Substitutions in a nanobody against phosphoglycerate mutase

The target was the 2,3-diphosphoglycerate-dependent phosphoglycerate mutase from Lactobacillales: MKKWYLMRHGQTDYNRRRCFYGSHDVSINEQGQKDAKQLQLLMQEYPVDVIYTSCLKRTQETAQLAYPDRQIQSIGDFDERGFGQWEGLTADEIQAAFPEVWQAWLGAPFEVTPPEAEVFSDFQARVWTATDCLLDSADESMALVAHLGVLRLIYQHLVDGEAVFWNIDVPQGRVLLLEERDQTWQATLL

The starting nanobody, numbered sequentially rather than by an antibody scheme, was: QVQLQESGGGLVQPGGSLRLSCAASGFTISDYVMSWVRQAPGEGREWVSYITKYRGRTYYADSVKGRFTIARDNVKNTLYLLMDSLKSDDTAVYYCARMSFQLIDHRLQLVPDVWGQGTQVTVSS

Computed backbone of the complex, before any changes:
């Protein structure tokens, strides 16, 4: 029986400003530090064998605050989707600078690739491959501090392949527990 | 003591079939990713197939896909490789391996941690 504790990194200023971003390696802000401390308090009841992050600073910073006395291991395949030329821009700024691509993306967000961005199917493939590798690891319980796009893909892969990507949420400061029993996964928001 | 012992190799004609066996002792094969790897004369080792711990999913190298089948018998604690439609290019020593995942340079990698001694398969007319 496996227990996976999934957490989103703490807030950054790009989140506060509602910017698109993935590969820009920004730090968590003051609210993000509070989010991480909330995770620390919540996870005191839930010991884990190993703690993973992505290779992006905001996940490492969040994990270091949530687990101050533990070793953290970073997995590059759990980095957020790169958004290329849209990085650091709000929806209004993207619409003004890239009106045709923006309109096309709104109609088909998984098929249309923003300029210089990671192709969505490549993002999905690397996250799902890394997820499968962790399923076969010896660890029975783990914590993962990652990004909302990554956590949505993990949820679809393990829990519900028919779930609508945009409807899956892991709020900052909260923990999504995935539990496996008899090859069936259950999700609980802690 | 952890051990893997292969058997079932031999001489077979092109188009023929063989079943390789790998008896495991000292551990339960369903608790690990298990694999077959082969080494042709004068070549490096080539992975052939593996079966996952979780849900027993099977994966094959393109060179053997559709012709080879990996399977495990948890009661006998034995891994199998069923080889059909054998070609001369399949001539090799076949090894059974127990695999583990390691995080190296921020990438998850599948690495053998126990090897068998190998069994010779020769496909010749």
């Amino acid at each position: 029986m496996k227990k996976w504790y999934l957490m989103r990194h703490g807030q950054t200023d790009y989140n506060r400003r509602r910017c698109f971003y993935g590969s820009h390696d920004v730090s968590i802000n003051e609210q993000g530090q509070k989010d991480a401390k909330q995770l620390q308090l919540l996870m005191q009841e839930y010991p884990v064998d190993v703690i993973y992050t992505s290779c992006l600073k905001r996940t490492q910073e969040t994990a270091q605050l949530a687990y101050p006395d533990r070793q953290i291991q970073s997995i590059g395949d759990f980095d957020e989707r790169g958004f290329g030329q849209w990085e650091g821009l709000t929806a209004d700024e993207i619409q003004a600078a890239f009106p045709e691509v923006w309109q096309a993306w709104l109609g088909a967000p998984f098929e249309v690739t923003p300029p210089e961005a990671e192709v969505f199917s490549d993002f999905q493939a690397r996250v799902w491959t890394a997820t499968d590798c962790l399923l076969d690891s010896a660890d029975e319980s783990m914590a993962l501090v990652a990004h909302l796009g990554v956590l949505r893909l993990i949820y679809q892969h393990l829990v519900d392949g028919e779930a609508v990507f945009w409807n899956i949420d892991v709020p900052q400061g909260r923990v999504l527990l995935l539990e496996e029993r008899d090859q069936t996964w259950q999700a609980t928001l802690l | 003591q952890v051990q893997l012992q292969e058997s079932g190799g031999g001489l077979v004609q092109p188009g023929g079939s063989l079943r390789l066996s790998c008896a495991a002792s000292g551990f339960t094969i369903s608790d690990y990713v298990m694999s077959w790897v082969r080494q042709a004369p004068g070549e490096g080792r080539e992975w052939v197939s593996y079966i996952t711990k979780y849900r027993g999913r099977t994966y094959y190298a393109d060179s053997v896909k559709g012709r080879f089948t990996i399977a495990r018998d948890n009661v006998k604690n034995t891994l199998y490789l069923l080889m059909d439609s054998l070609k001369s290019d399949d001539t090799a020593v076949y090894y059974c391996a127990r695999m583990s995942f390691q995080l190296i340079d921020h990438r998850l990698q599948l690495v053998p941690d126990v090897w068998g001694q190998g069994t010779q398969v020769t496909v010749s007319s």

All structures, and all verdicts on whether binding rose, fell or held steady, were computed rather than measured.

1. The first mutant carried p.Tyr54His in CDR2. In the starting design, our initial reference, Tyr54 lay against the target's Leu135 and Glu180 and hydrogen-bonded to Trp185 and, through its own backbone, to Asp136. The mutant was predicted to bind worse and was set aside. It could not be placed reliably on the target, but histidine was probably too short and polar to replace both the tyrosine ring and its hydroxyl.

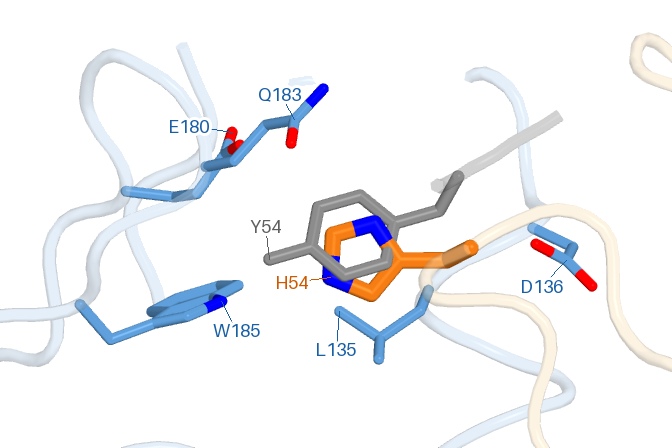
The site of p.Tyr54His, with the old side chain gray, the new one orange, and target residues Leu135, Asp136, Glu180, Gln183 and Trp185 blue. Only one of the repeated predictions is pictured each time, with dashes for its possible hydrogen bonds; some don't hold up in repeat predictions, and the text doesn't count them.

2. Next, p.Arg57Asn in CDR2 was paired with p.His106Leu in CDR3. Arg57 had formed a salt bridge with the target's Asp132, while His106 had touched its Cys55 and Ser74 and hydrogen-bonded to its backbone at Ser74 and Gly76. Computed binding went down, and neither substitution was kept. The complex was too uncertain to interpret. Asparagine lacks the charge and leucine the hydrogen-bonding side chain, so either could have been responsible.

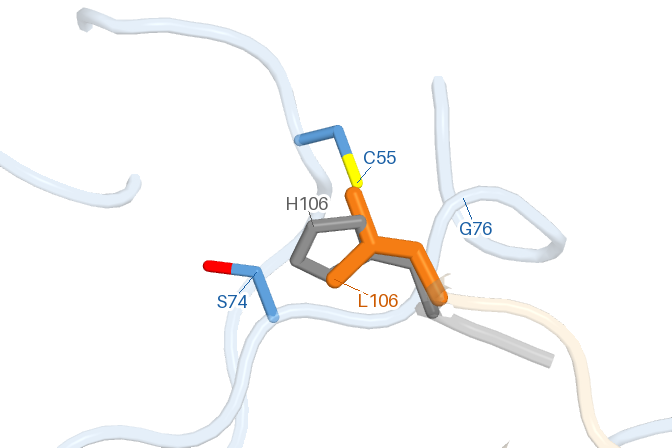
The p.His106Leu substitution beside target residues Cys55, Ser74 and Gly76.

3. This mutant combined p.Lys53Thr and p.Tyr54Phe in CDR2. Lys53 had rested on the target's Asp136, also bonding to it through the backbone, and Tyr54 had reached target residues Leu135, Asp136, Glu180 and Trp185. The pair was predicted to be damaging and was dropped. No dependable binding geometry emerged. Losing the tyrosine hydroxyl would explain both this result and that of histidine, although the threonine may have contributed.

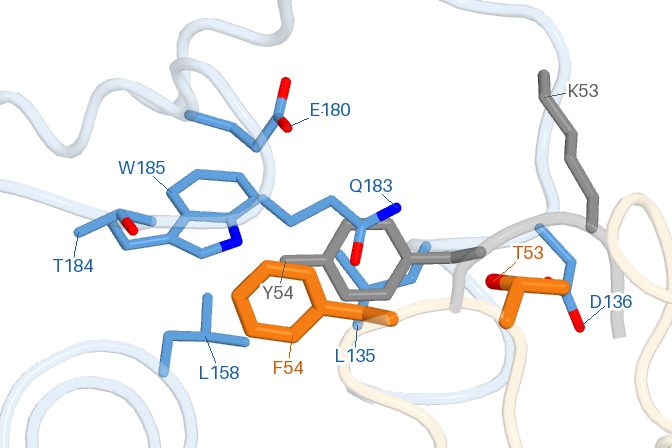
Substitutions p.Lys53Thr and p.Tyr54Phe, with target residues including Leu135, Asp136, Glu180 and Trp185.

4. With p.Arg57Phe, an aromatic ring replaced the salt-bridge partner of the target's Asp132. Predicted binding was worse, so the reference stood. Although the new contacts could not be established, phenylalanine, like asparagine before it, presumably left that carboxylate without a compensating charge.

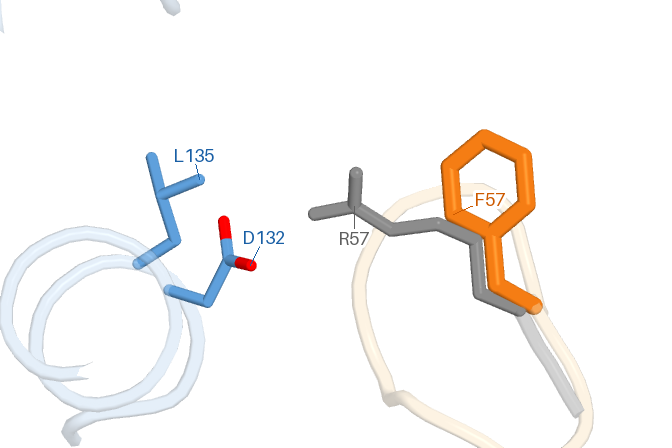
The p.Arg57Phe mutant laid onto the reference pose, with target residues Asp132 and Leu135.

5. In CDR1, p.Ile29Leu altered a residue that had no stable contact with the target. The substitution was predicted to be advantageous, and this mutant became the reference. Leucine made no lasting contact either, so the interface did not explain the gain. Its different branching may have helped seat the loop against the nanobody's core.

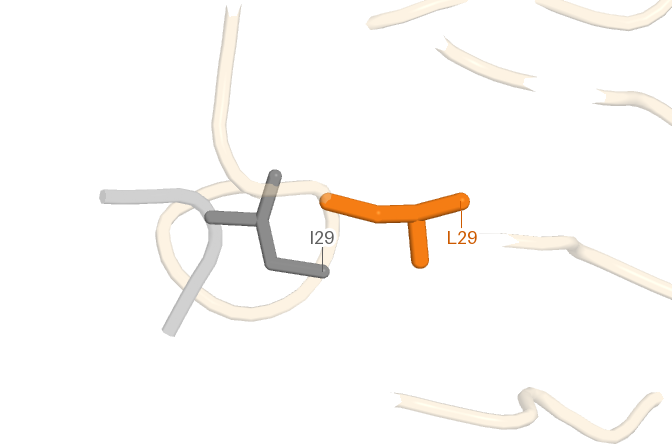
The site of p.Ile29Leu, with no target residue near enough to draw.

6. Then came p.His106Asn, where the histidine had met the target's Cys55, Ser74 and Gly76. Computed binding fell sharply, and histidine was retained. The mutant had no trustworthy placement on the target. Since asparagine can also form hydrogen bonds, polarity alone seemed insufficient; together with the earlier leucine-containing mutant, this suggested a need for both the ring's shape and its bonding geometry.

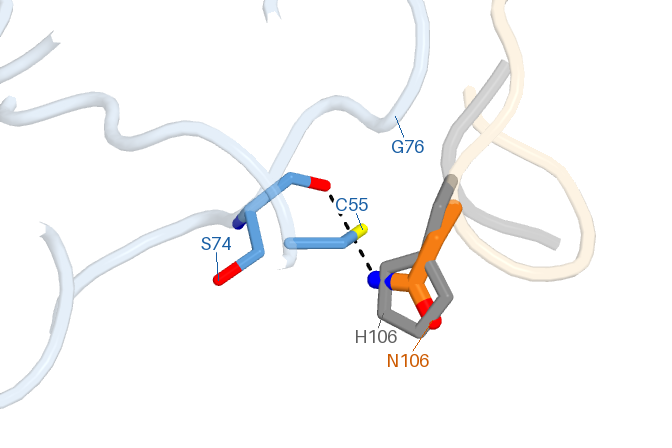
The p.His106Asn substitution with target residues Cys55, Ser74 and Gly76.

7. Near the start of CDR3, p.Met99Ser shortened a side chain that had not consistently touched the target. The mutant was predicted to bind far better and became the reference. Ser99 also stayed off the target, but contacts shifted elsewhere. The binder's Lys53 gained a hydrogen bond to the backbone of target Asp136, Tyr54 met target Gln183, and Tyr59 met target Thr129, while Phe101 lost touch with Asp136. Removing bulk may have let the loops settle differently, improving the fit of CDR2.

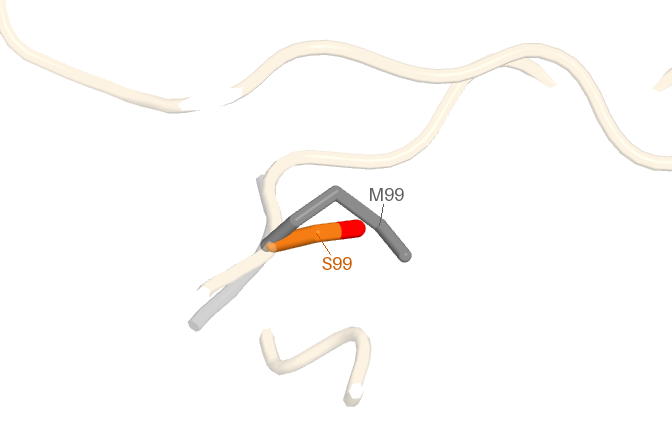
The site of p.Met99Ser, with no target residue within drawing distance.

8. The substitution p.Val33Ser changed a CDR1 residue that had leaned on the target's Asp136. It was predicted to be damaging and was not carried forward. Serine did form a hydrogen bond to Asp136, but that bond may not have repaid the cost of stripping water from two polar groups.

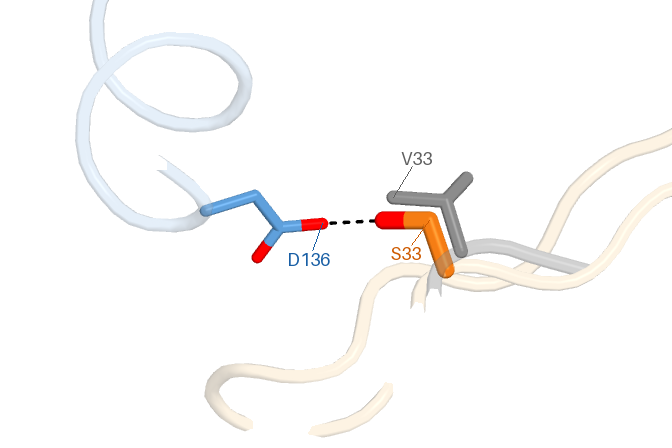
The p.Val33Ser substitution next to target Asp136.

9. At the same position, p.Val33Ala trimmed the valine that contacted the target's Asp136. This was predicted to be tolerated, leaving the reference unchanged. Alanine only grazed Asp136, while the binder's Phe101 regained contact with that residue and its Leu103 reached target Tyr52. These gains may have offset the lost contact, without serine's burden of a buried hydroxyl.

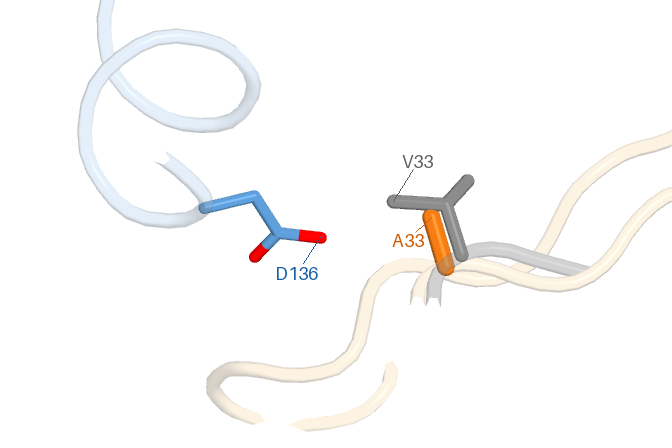
The p.Val33Ala substitution next to target Asp136.

10. Here p.Val33Ala was combined with p.Gln102Pro in CDR3. Val33 had touched the target's Asp136, whereas Gln102 had no regular partner on the target. Computed binding went up, and both substitutions entered the reference. Ala33 again only brushed Asp136, the binder's Phe101 returned to it, and Pro102 made no persistent contact. Because alanine alone had been neutral, the proline appeared to make the difference, at least alongside Ala33, perhaps by stiffening the loop between the binder's Phe101 and Leu103.

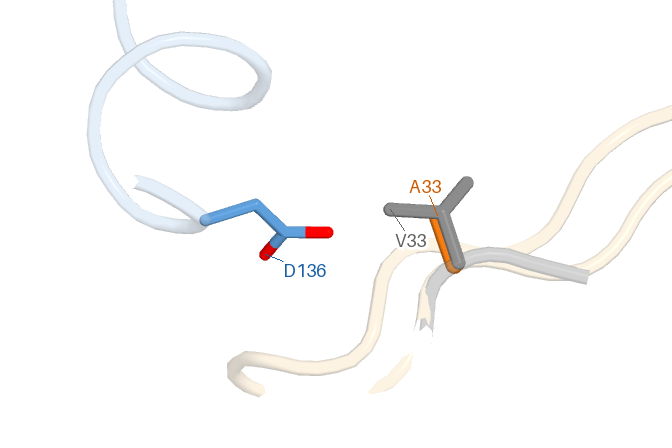
The p.Val33Ala substitution in the double mutant, with target Asp136.

11. With p.Ser100Thr, a methyl group was added to a CDR3 residue that did not steadily engage the target. Predicted binding was essentially unchanged, and serine stayed. Threonine likewise found no lasting partner, suggesting that the methyl had room but nothing to contribute.

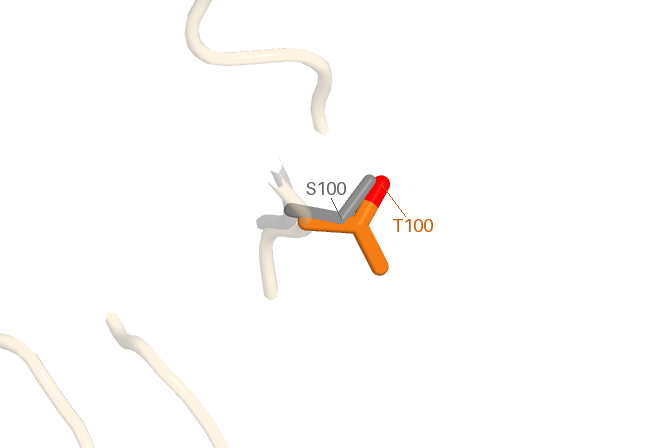
The site of p.Ser100Thr, with no target residue close enough to show.

12. The substitution p.Phe101Ile replaced the CDR3 ring that lay against the target's Cys133 and Asp136. It was predicted to be severely damaging and was discarded. Isoleucine held neither contact, and the interface rearranged. On the binder, Leu103 left target Ile75, His106 lost its hydrogen bond to target Ser74, and Arg57 traded packing on target Asp132 for His157. New contacts from Thr52 to target Asp132 and from Ile104 to target Ile75 apparently did not compensate. The longer, flat ring probably helped hold the surrounding interface in position.

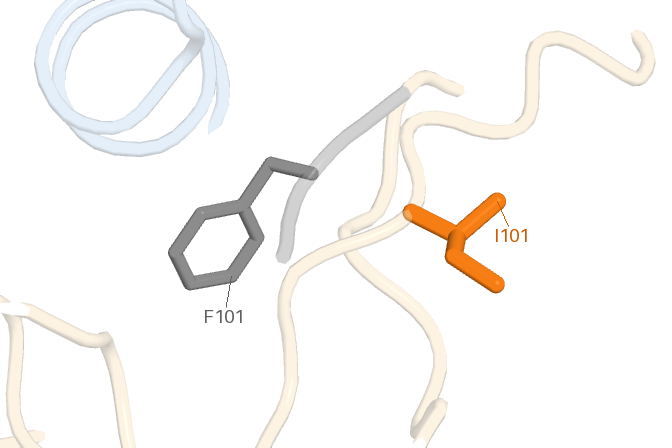
The site of p.Phe101Ile, with the reference binder laid onto the mutant's pose and no target residue near enough to draw.

13. In CDR2, p.Tyr59Arg replaced a tyrosine that sat against the target's Thr129 and Asp132 and hydrogen-bonded to the latter. Computed binding held about level, so the reference remained. Arginine touched and hydrogen-bonded to Thr129 and formed a salt bridge with Asp132, while the binder's Thr52 met target Asp136. One workable set of interactions seemed to have been exchanged for another.

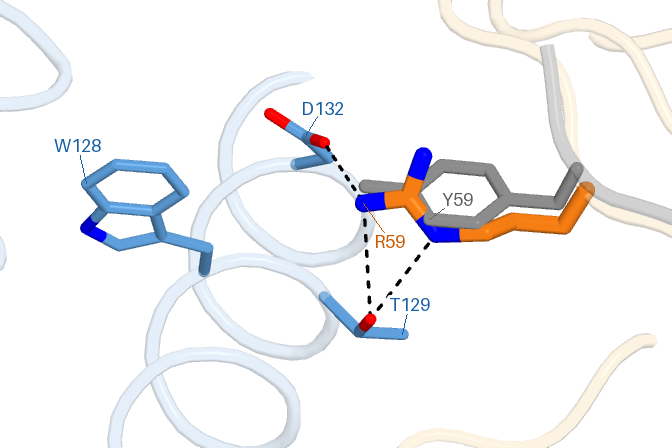
The p.Tyr59Arg substitution with target residues Trp128, Thr129 and Asp132.

14. The substitution p.Arg57Lys changed the residue that both pressed against the target's Asp132 and formed a salt bridge with it. It was predicted to be tolerated but was not adopted. Lysine still touched Asp132, without the salt bridge, and the binder's Thr52 again met target Asp136. Set beside the uncharged replacements, this suggested that a nearby positive charge mattered more than the exact bridge.

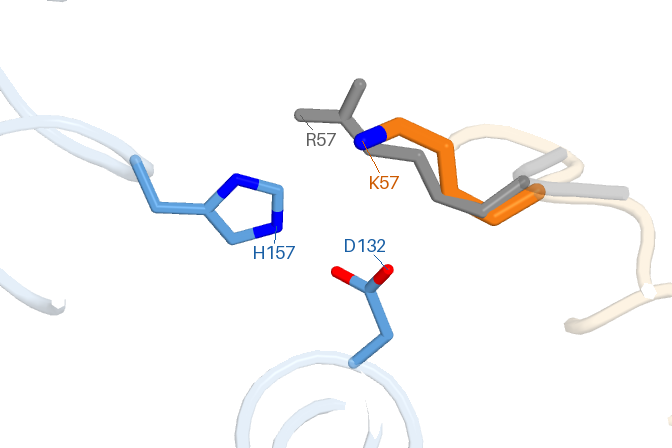
The p.Arg57Lys substitution with target residues Asp132 and His157.

15. With p.Ser99Leu, a larger hydrophobic side chain replaced a serine that had no sustained target contact. The mutant was predicted to bind worse, and serine was kept. Leucine did not engage the target either, although the binder's Arg55 gained a hydrogen bond to the backbone of target Leu158. The contacts did not explain the decline, but methionine and leucine both trailed serine, pointing to a preference for a small or polar residue.

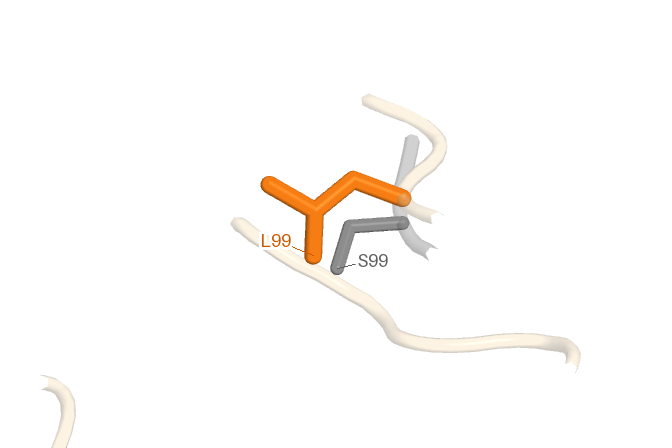
The site of p.Ser99Leu, with no target residue within drawing distance.

The best design overall came from mutant 10, carried p.Ile29Leu, p.Val33Ala, p.Met99Ser and p.Gln102Pro, and was predicted to bind far better than the start, with a confidently modelled interface. Its sequence was: QVQLQESGGGLVQPGGSLRLSCAASGFTLSDYAMSWVRQAPGEGREWVSYITKYRGRTYYADSVKGRFTIARDNVKNTLYLLMDSLKSDDTAVYYCARSSFPLIDHRLQLVPDVWGQGTQVTVSS

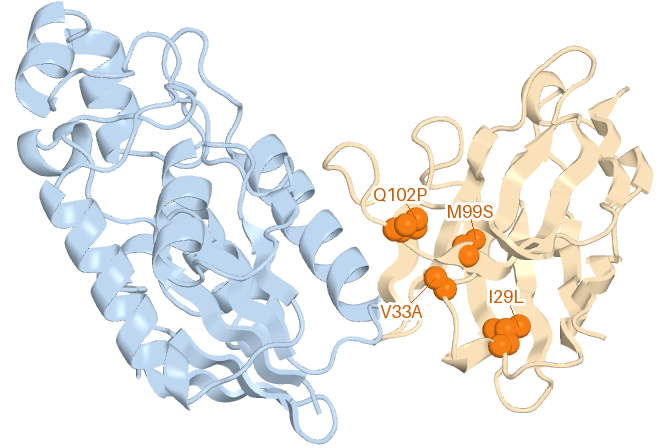
The whole final complex, with the target pale blue, the binder pale orange, and side chains that differ from the start as orange spheres.

For this target, the predictions favored an interface carried by CDR2 and CDR3. In CDR2, they favored tyrosine at 54, for packing and hydrogen bonding around the target's Leu135, Glu180 and Trp185. Facing target Asp132, they favored arginine or lysine at 57 and accepted tyrosine or arginine at 59. In CDR3, they favored the aromatic Phe101 against target Cys133 and Asp136, and the polar ring of His106 beside target Cys55 and Ser74.

Other modelled contacts were never tested individually. The binder's Lys53 and Arg55 hydrogen-bonded to target Asp136 and Gln183 respectively, Arg107 paired with target Asp77, and Leu103 and Leu108 supplied hydrophobic packing around target Ile75.

The predicted gains came from positions with little or no target contact: leucine at 29, a small serine at 99, and proline at 102 alongside alanine at 33. The predictions argued against hydrophobic bulk at 99, serine at 33, an uncharged residue at 57, other rings at 54 and, most strongly, isoleucine at 101 or asparagine at 106.